# Side-chain substitutions in a minibinder against a cyanobacterial hydrolase

The target was 1,4-dihydroxy-2-naphthoyl-CoA hydrolase from Cyanobacteriota.

Target sequence: MGFRYERTVRLADTDAAGVVYFARVLSMCHEAYEASLEAAGVPLASWIREGTIALPIVHAHADFYRPLSCGDQLAIALAPQPLGDSEFAVAYELTGQEPTGPKLAEATTRHACIQPQQRQRIPLPVALWQWLQAA

Starting binder sequence: DELEEAFDFANEIYREFFKENMDDDDMMVRITEYFDDDGDFVIIVEQRRKNDDGEFEPYKRVKIKVKLKN

Predicted complex (target, then binder):
């Protein structure tokens, strides 16, 4: 997937030492993921409002090679891939604005597709499969 | 609450591990989050260093487990 999300690190993302909270980096990745779904026409907001489909994160890991600081301008590239009938993963790569610059961090999230009232696994809907296939 | 305290503690460890590594490209910090078999939430904060083959391997590790109600 060639989706790229740009995000400036804000003061609110940082601790007292000016270093980004690691949890905020995962939130930035989730922003990119939501933007990618929106760009592909996946109706995530409708699914949540209707209570028909939820895509919770069930596992995450992130590797941090350099600290991020307030004012850094990040590029987040994501690559989704299926893991089975009811699961997918998204891999993220975070760099500065320079395309040849070093990798600052990378992350992977694993998502399950569920029916939220019964919390049962359900198959990925067609719109999600189309999003996954465009990678 | 107990989950918020766990994230604050994990961030302190993350900052300490990264502070040790700011000038060394041979180190990195890995954060892992998941629910274990009992449904409890786990955060692992791991400082890793490159070995002779150029692969990162564990050097320091802290595991934080939060028992969730219901």
């Amino acid at each position: 997937m060639g989706f790229r999300y740009e995000r400036t690190v804000r003061l609110a993302d940082t601790d007292a030492a000016g270093v980004v909270y690691f949890a905020r980096v995962l939130s930035m990745c989730h922003e990119a993921y939501e933007a990618s779904l929106e760009a592909a026409g996946v109706p995530l907001a409708s699914w949540i409002r209707e209570g028909t489909i939820a895509l919770p994160i069930v596992h995450a890991h992130a590797d941090f090679y350099r600290p991020l600081s307030c004012g850094d301008q990040l590029a987040i590239a994501l690559a989704p891939q299926p893991l089975g009938d009811s699961e997918f993963a998204v891999a993220y790569e975070l760099t500065g604005q320079e395309p040849t610059g070093p990798k600052l961090a990378e992350a992977t999230t694993r998502h399950a597709c569920i029916q939220p009232q019964q919390r049962q696994r359900i198959p990925l809907p067609v719109a999600l499969w189309q999003w996954l296939q465009a990678a | 609450d107990e989950l918020e305290e766990a994230f604050d503690f994990a961030n302190e460890i993350y900052r300490e591990f990264f502070k040790e590594n700011m000038d060394d490209d041979d180190m990195m910090v890995r954060i892992t989050e998941y629910f274990d078999d009992d449904g409890d939430f786990v955060i692992i904060v791991e400082q890793r260093r490159k070995n002779d083959d150029g692969e990162f391997e564990p050097y320091k590790r802290v595991k934080i487990k939060v028992k969730l109600k219901n």

All structures and binding effects described here were predicted by computer, not measured.

## Round 1: D25→L

The binder substitution D25→L was computed to be neutral, and the parent sequence was kept. The loop aspartate had formed a salt bridge with target R66, whereas leucine only grazed that arginine. The charge pair apparently contributed little.

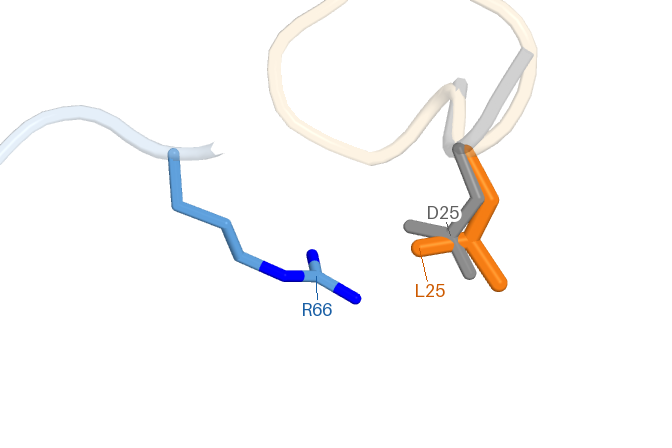
D25→L beside target R66, with the old side chain in gray, the new one in orange and the target in blue. Each close-up shows one of several predicted models, with close polar atoms joined by dashes; the description keeps to bonds found in a majority of the models.

## Round 2: N11→D, T32→A, Y34→F

Together, N11→D, T32→A and Y34→F were computed to be unfavorable and were discarded. In the binder's first helix, D11 retained the asparagine's contacts with target Y21 and F22, including a hydrogen bond to the F22 backbone. In the first strand, F34 still lay against target H59, but A32 largely lost threonine's packing on target H61. That loss, or a new negative charge near target D15, may have been costly.

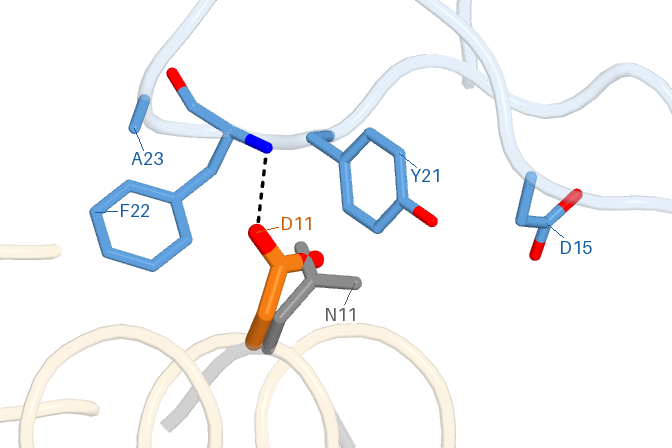
N11→D with target D15, Y21, F22 and A23.

## Round 3: Y14→K

Y14→K was computed to be unfavorable, so the parent sequence stood. The helix tyrosine had packed against target F22 and F64. Lysine kept F64 and hydrogen-bonded to the backbone of target V20, but lost F22, as did binder A10 and N11. New contacts elsewhere did not compensate. A flexible, charged chain was probably a poor replacement for a ring between two phenylalanines.

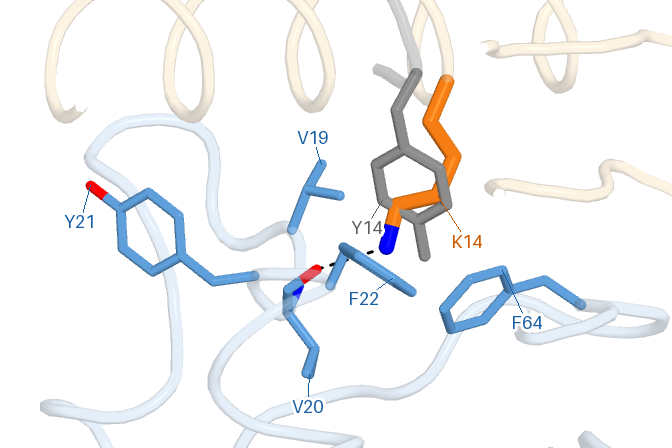
Y14→K with target V19, V20, Y21, F22 and F64.

## Round 4: Y34→F

Tested alone, Y34→F was computed to be neutral and was not retained. Both rings packed on target H59, so the hydroxyl seemed dispensable. This suggested that the penalty in round 2 came from N11→D, T32→A or the combination.

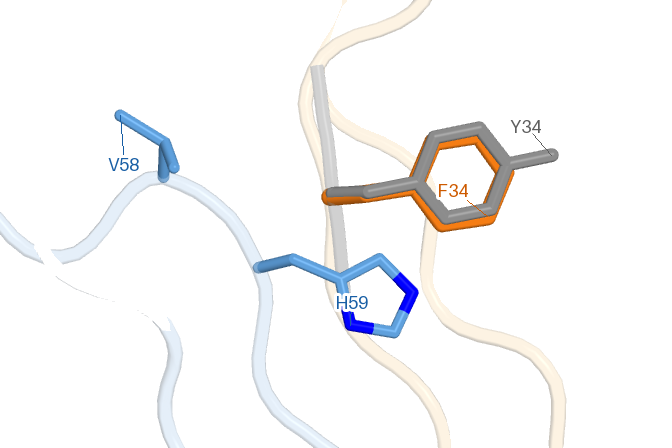
Y34→F with target V58 and H59.

## Round 5: F7→W, D25→P, I31→L

The set F7→W, D25→P and I31→L was computed to be unfavorable and was dropped. In the helix, the larger W7 reached target A23 as well as F22. P25 gave up the salt bridge with target R66. In the strand, L31 kept its packing on target F22 and its backbone hydrogen bond with A62, but lost F64. Tryptophan's bulk, proline's rigidity or leucine's shape could each have mattered, and none was tested alone.

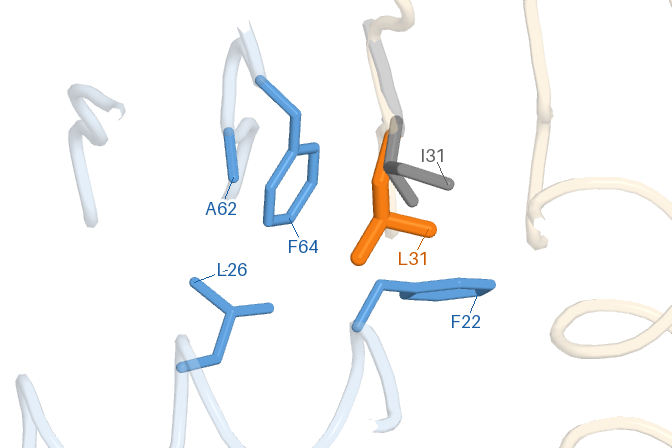
I31→L with target F22, L26, A62 and F64.

## Round 6: R30→W

For R30→W, the effect was computed to be strongly unfavorable, and the parent sequence remained. The strand arginine had packed against target D63 and formed a salt bridge with it. With tryptophan, the binder could not be placed reliably, so there were no new contacts to interpret. Replacing the charge partner of D63 with a bulky neutral ring plausibly disrupted the fit.

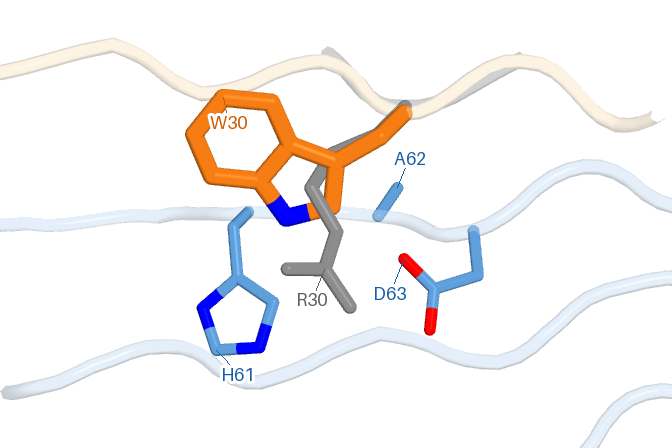
R30→W with target H61, A62 and D63.

## Round 7: Y14→F

Y14→F was computed to be favorable and entered the parent sequence. Phenylalanine packed on target F22 and F64 just as tyrosine had, so the contacts alone did not explain the gain. Burying a hydroxyl without a good partner costs energy, and this patch may simply prefer a nonpolar ring. That reading also fitted the result with lysine.

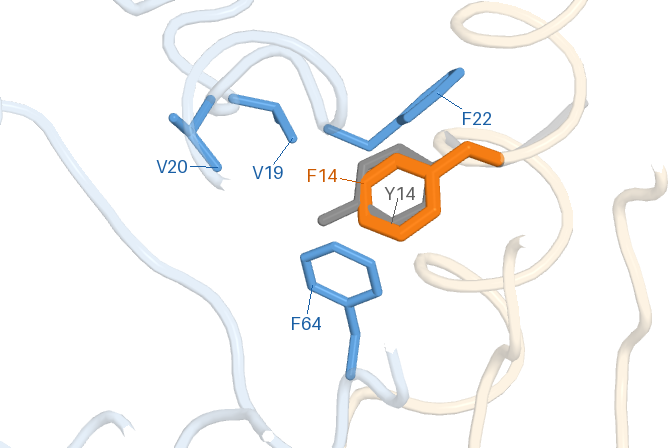
Y14→F with target V19, V20, F22 and F64.

## Round 8: N11→H

N11→H was computed to be favorable and was carried forward alongside F14. Asparagine had touched target Y21 and F22 and hydrogen-bonded to the F22 backbone. Histidine stayed against Y21 but bonded to target D15 instead. An imidazole can donate a hydrogen bond to a carboxylate while packing on an aromatic ring, which probably suited this spot.

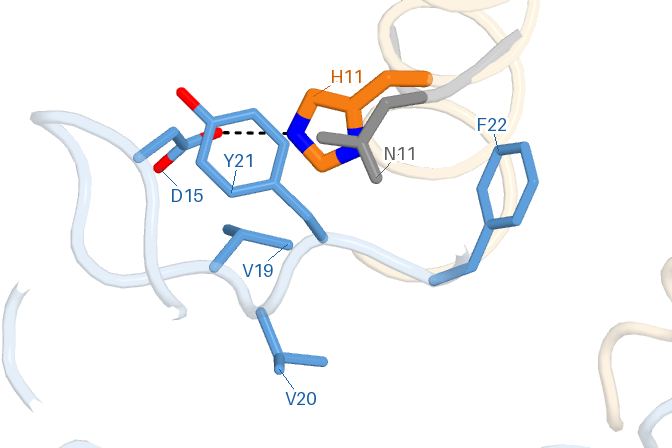
N11→H with target D15, V19, V20, Y21 and F22.

## Round 9: M28→I, I31→N, E33→F

Three strand substitutions, M28→I, I31→N and E33→F, were computed to be strongly unfavorable and were rejected. I28 added target F64 to its contacts with D63 and Y65, and F33 gained packing on target F22, L26 and A60. N31 still touched target F22 but no longer F64. The backbone hydrogen bonds at 31 and 33 survived. A polar amide in hydrophobic surroundings was one possible cause, and crowding by F33 another. Added contacts did not guarantee better predicted binding.

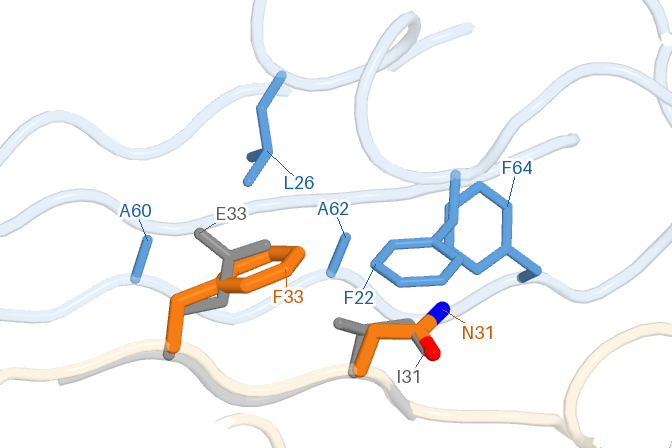
I31→N and E33→F with target F22, L26, A60, A62 and F64.

## Round 10: D25→M

With D25→M, the change was computed to be negligible, and aspartate stayed. Methionine packed on target R66 in place of the salt bridge. As with leucine, the loop tolerated losing its charge.

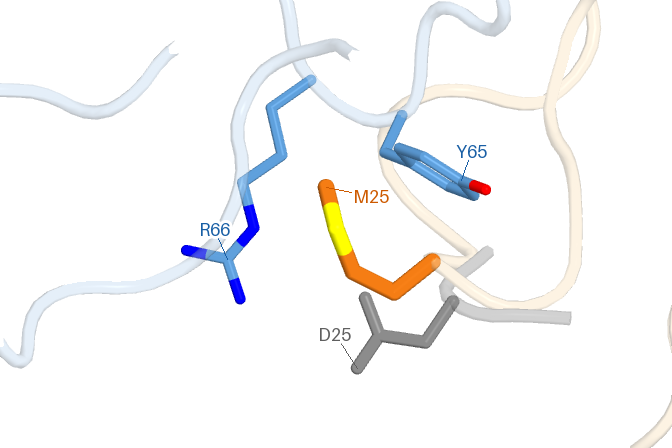
D25→M with target Y65 and R66.

## Round 11: M28→I, V29→Y, R30→Y

Combining M28→I, V29→Y and R30→Y was computed to be strongly unfavorable, leaving the parent sequence unchanged. In the parent, M28 packed on target D63 and Y65, V29 made a backbone hydrogen bond with target F64, and R30 paired with D63. The variant had no dependable bound structure. An aromatic at position 30 echoed round 6, although the other two substitutions could have contributed.

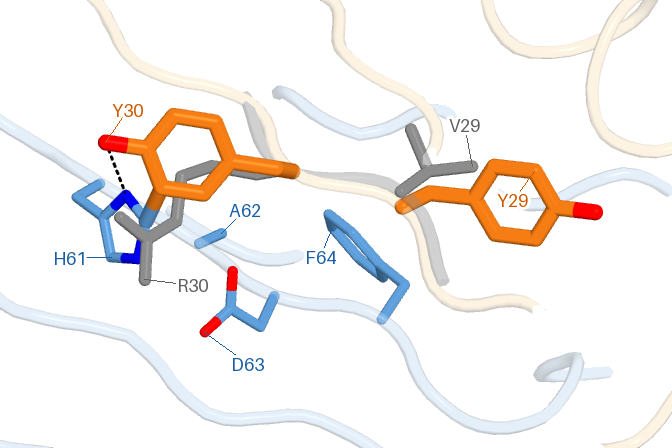
R30→Y and V29→Y with target H61, A62, D63 and F64.

## Round 12: I43→M

I43→M, in the binder's second strand, was computed to be neutral and was not kept. Isoleucine had scarcely reached target F22. The longer methionine packed against it, and binder H11 also gained contact with that ring. Extra packing on F22 thus brought no clear predicted benefit.

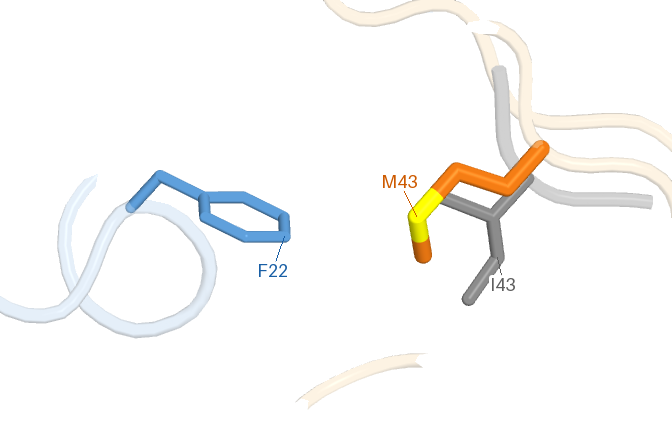
I43→M beside target F22.

## Round 13: D23→G, I31→V, E33→L

D23→G, I31→V and E33→L were together computed to be favorable, and all three joined the parent sequence. Loop position 23 had no lasting target contact before or after. V31 kept its packing on target F22 and its backbone bond with A62, while L33 kept the backbone bond with target A60. Valine lost contact with target F64, as leucine and asparagine had, so that loss did not separate favorable from unfavorable sets.

The contacts left the gain unexplained. Valine suits β-strands, leucine removed a charge near a hydrophobic patch, and glycine may have relaxed the loop, but no single substitution could be credited.

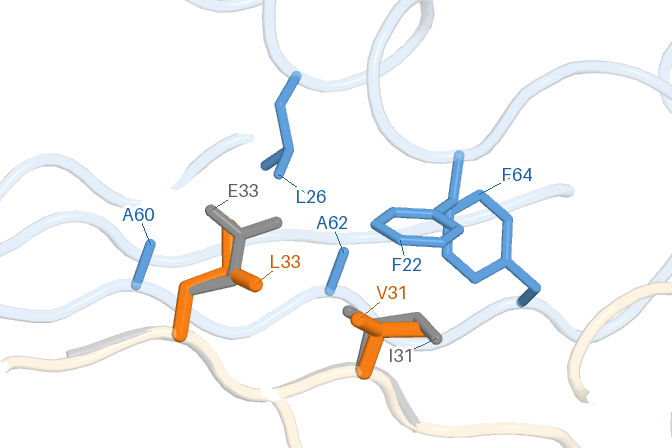
I31→V and E33→L with target F22, L26, A60, A62 and F64.

## Round 14: F14→Y

The reversion F14→Y was computed to be unfavorable, so phenylalanine remained. In this parent sequence, F14 packed on target V19, F22 and F64. Tyrosine lost V19, although binder V31 gained contact with F64. The preference for a ring without a hydroxyl had now appeared in two backgrounds.

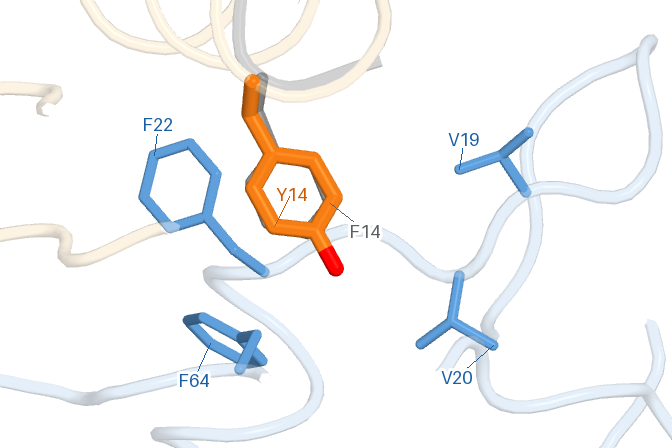
F14→Y with target V19, V20, F22 and F64.

## Round 15: F18→R

F18→R was computed to be neutral and was not adopted. The helix phenylalanine had packed on target F64, R66 and P67, whereas arginine hydrogen-bonded to the R66 backbone. The polar contact may have offset the lost packing.

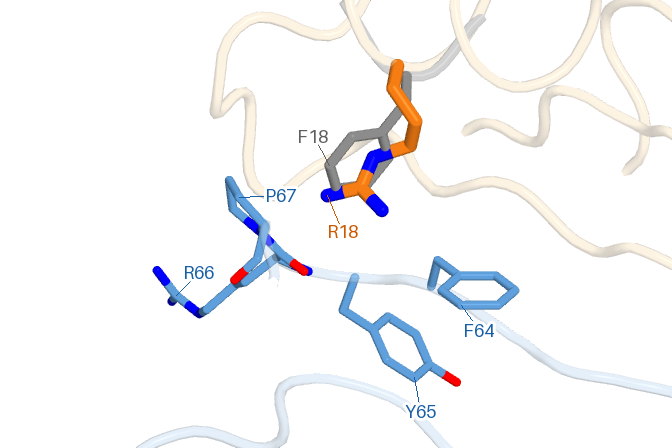
F18→R with target F64, Y65, R66 and P67.

## Round 16: D25→E

D25→E was likewise computed to make little difference, and the parent sequence was retained. Despite keeping the charge, glutamate only brushed target R66 and formed no salt bridge. All three single substitutions here suggested that the bridge was optional.

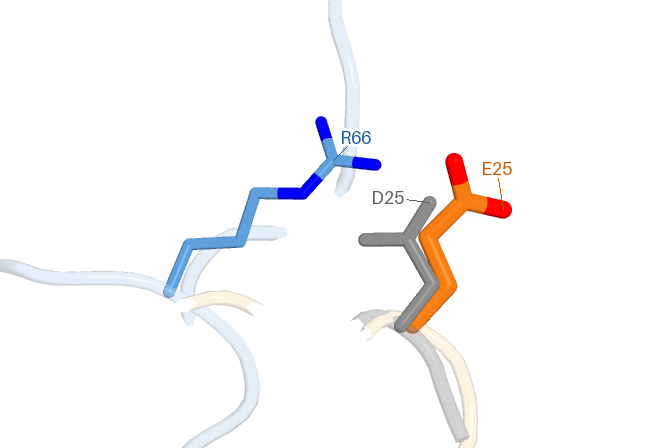
D25→E beside target R66.

## The final design and what the target favors

The best design came from round 13 and carried N11→H, Y14→F, D23→G, I31→V and E33→L. Its predicted binding was far more favorable than that of the starting sequence, and its interface was modelled with confidence.

Final binder sequence: DELEEAFDFAHEIFREFFKENMGDDDMMVRVTLYFDDDGDFVIIVEQRRKNDDGEFEPYKRVKIKVKLKN

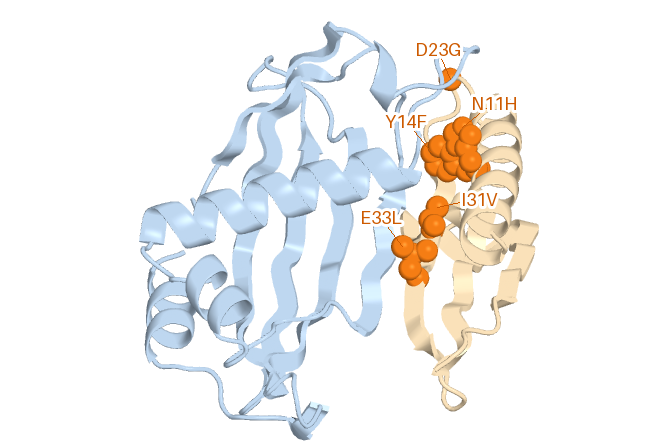
The final complex, with the target in pale blue, the binder in pale orange and side chains that differ from the start as orange spheres.

The predictions favored a binder that combined strand pairing with helix packing. Binder positions 29, 31 and 33 made backbone hydrogen bonds with target F64, A62 and A60. Along this strand, the clearest side-chain preference was for arginine at 30, opposite target D63. Valine at 31 and leucine at 33 were favored as part of a set with glycine at 23.

In the helix, the predictions favored phenylalanine at 14, against target V19, F22 and F64, and histidine at 11, beside target D15 and Y21. Binder F7 and A10 also covered target F22, and binder R15 paired with target D15, though none of these was varied alone. Positions 18, 25, 34 and 43 tolerated the single substitutions tried.

The predictions argued against lysine or tyrosine at 14 and against a bulky aromatic in place of R30. Aspartate at 11 and asparagine at 31 also warranted caution, although each appeared only within an unfavorable combination.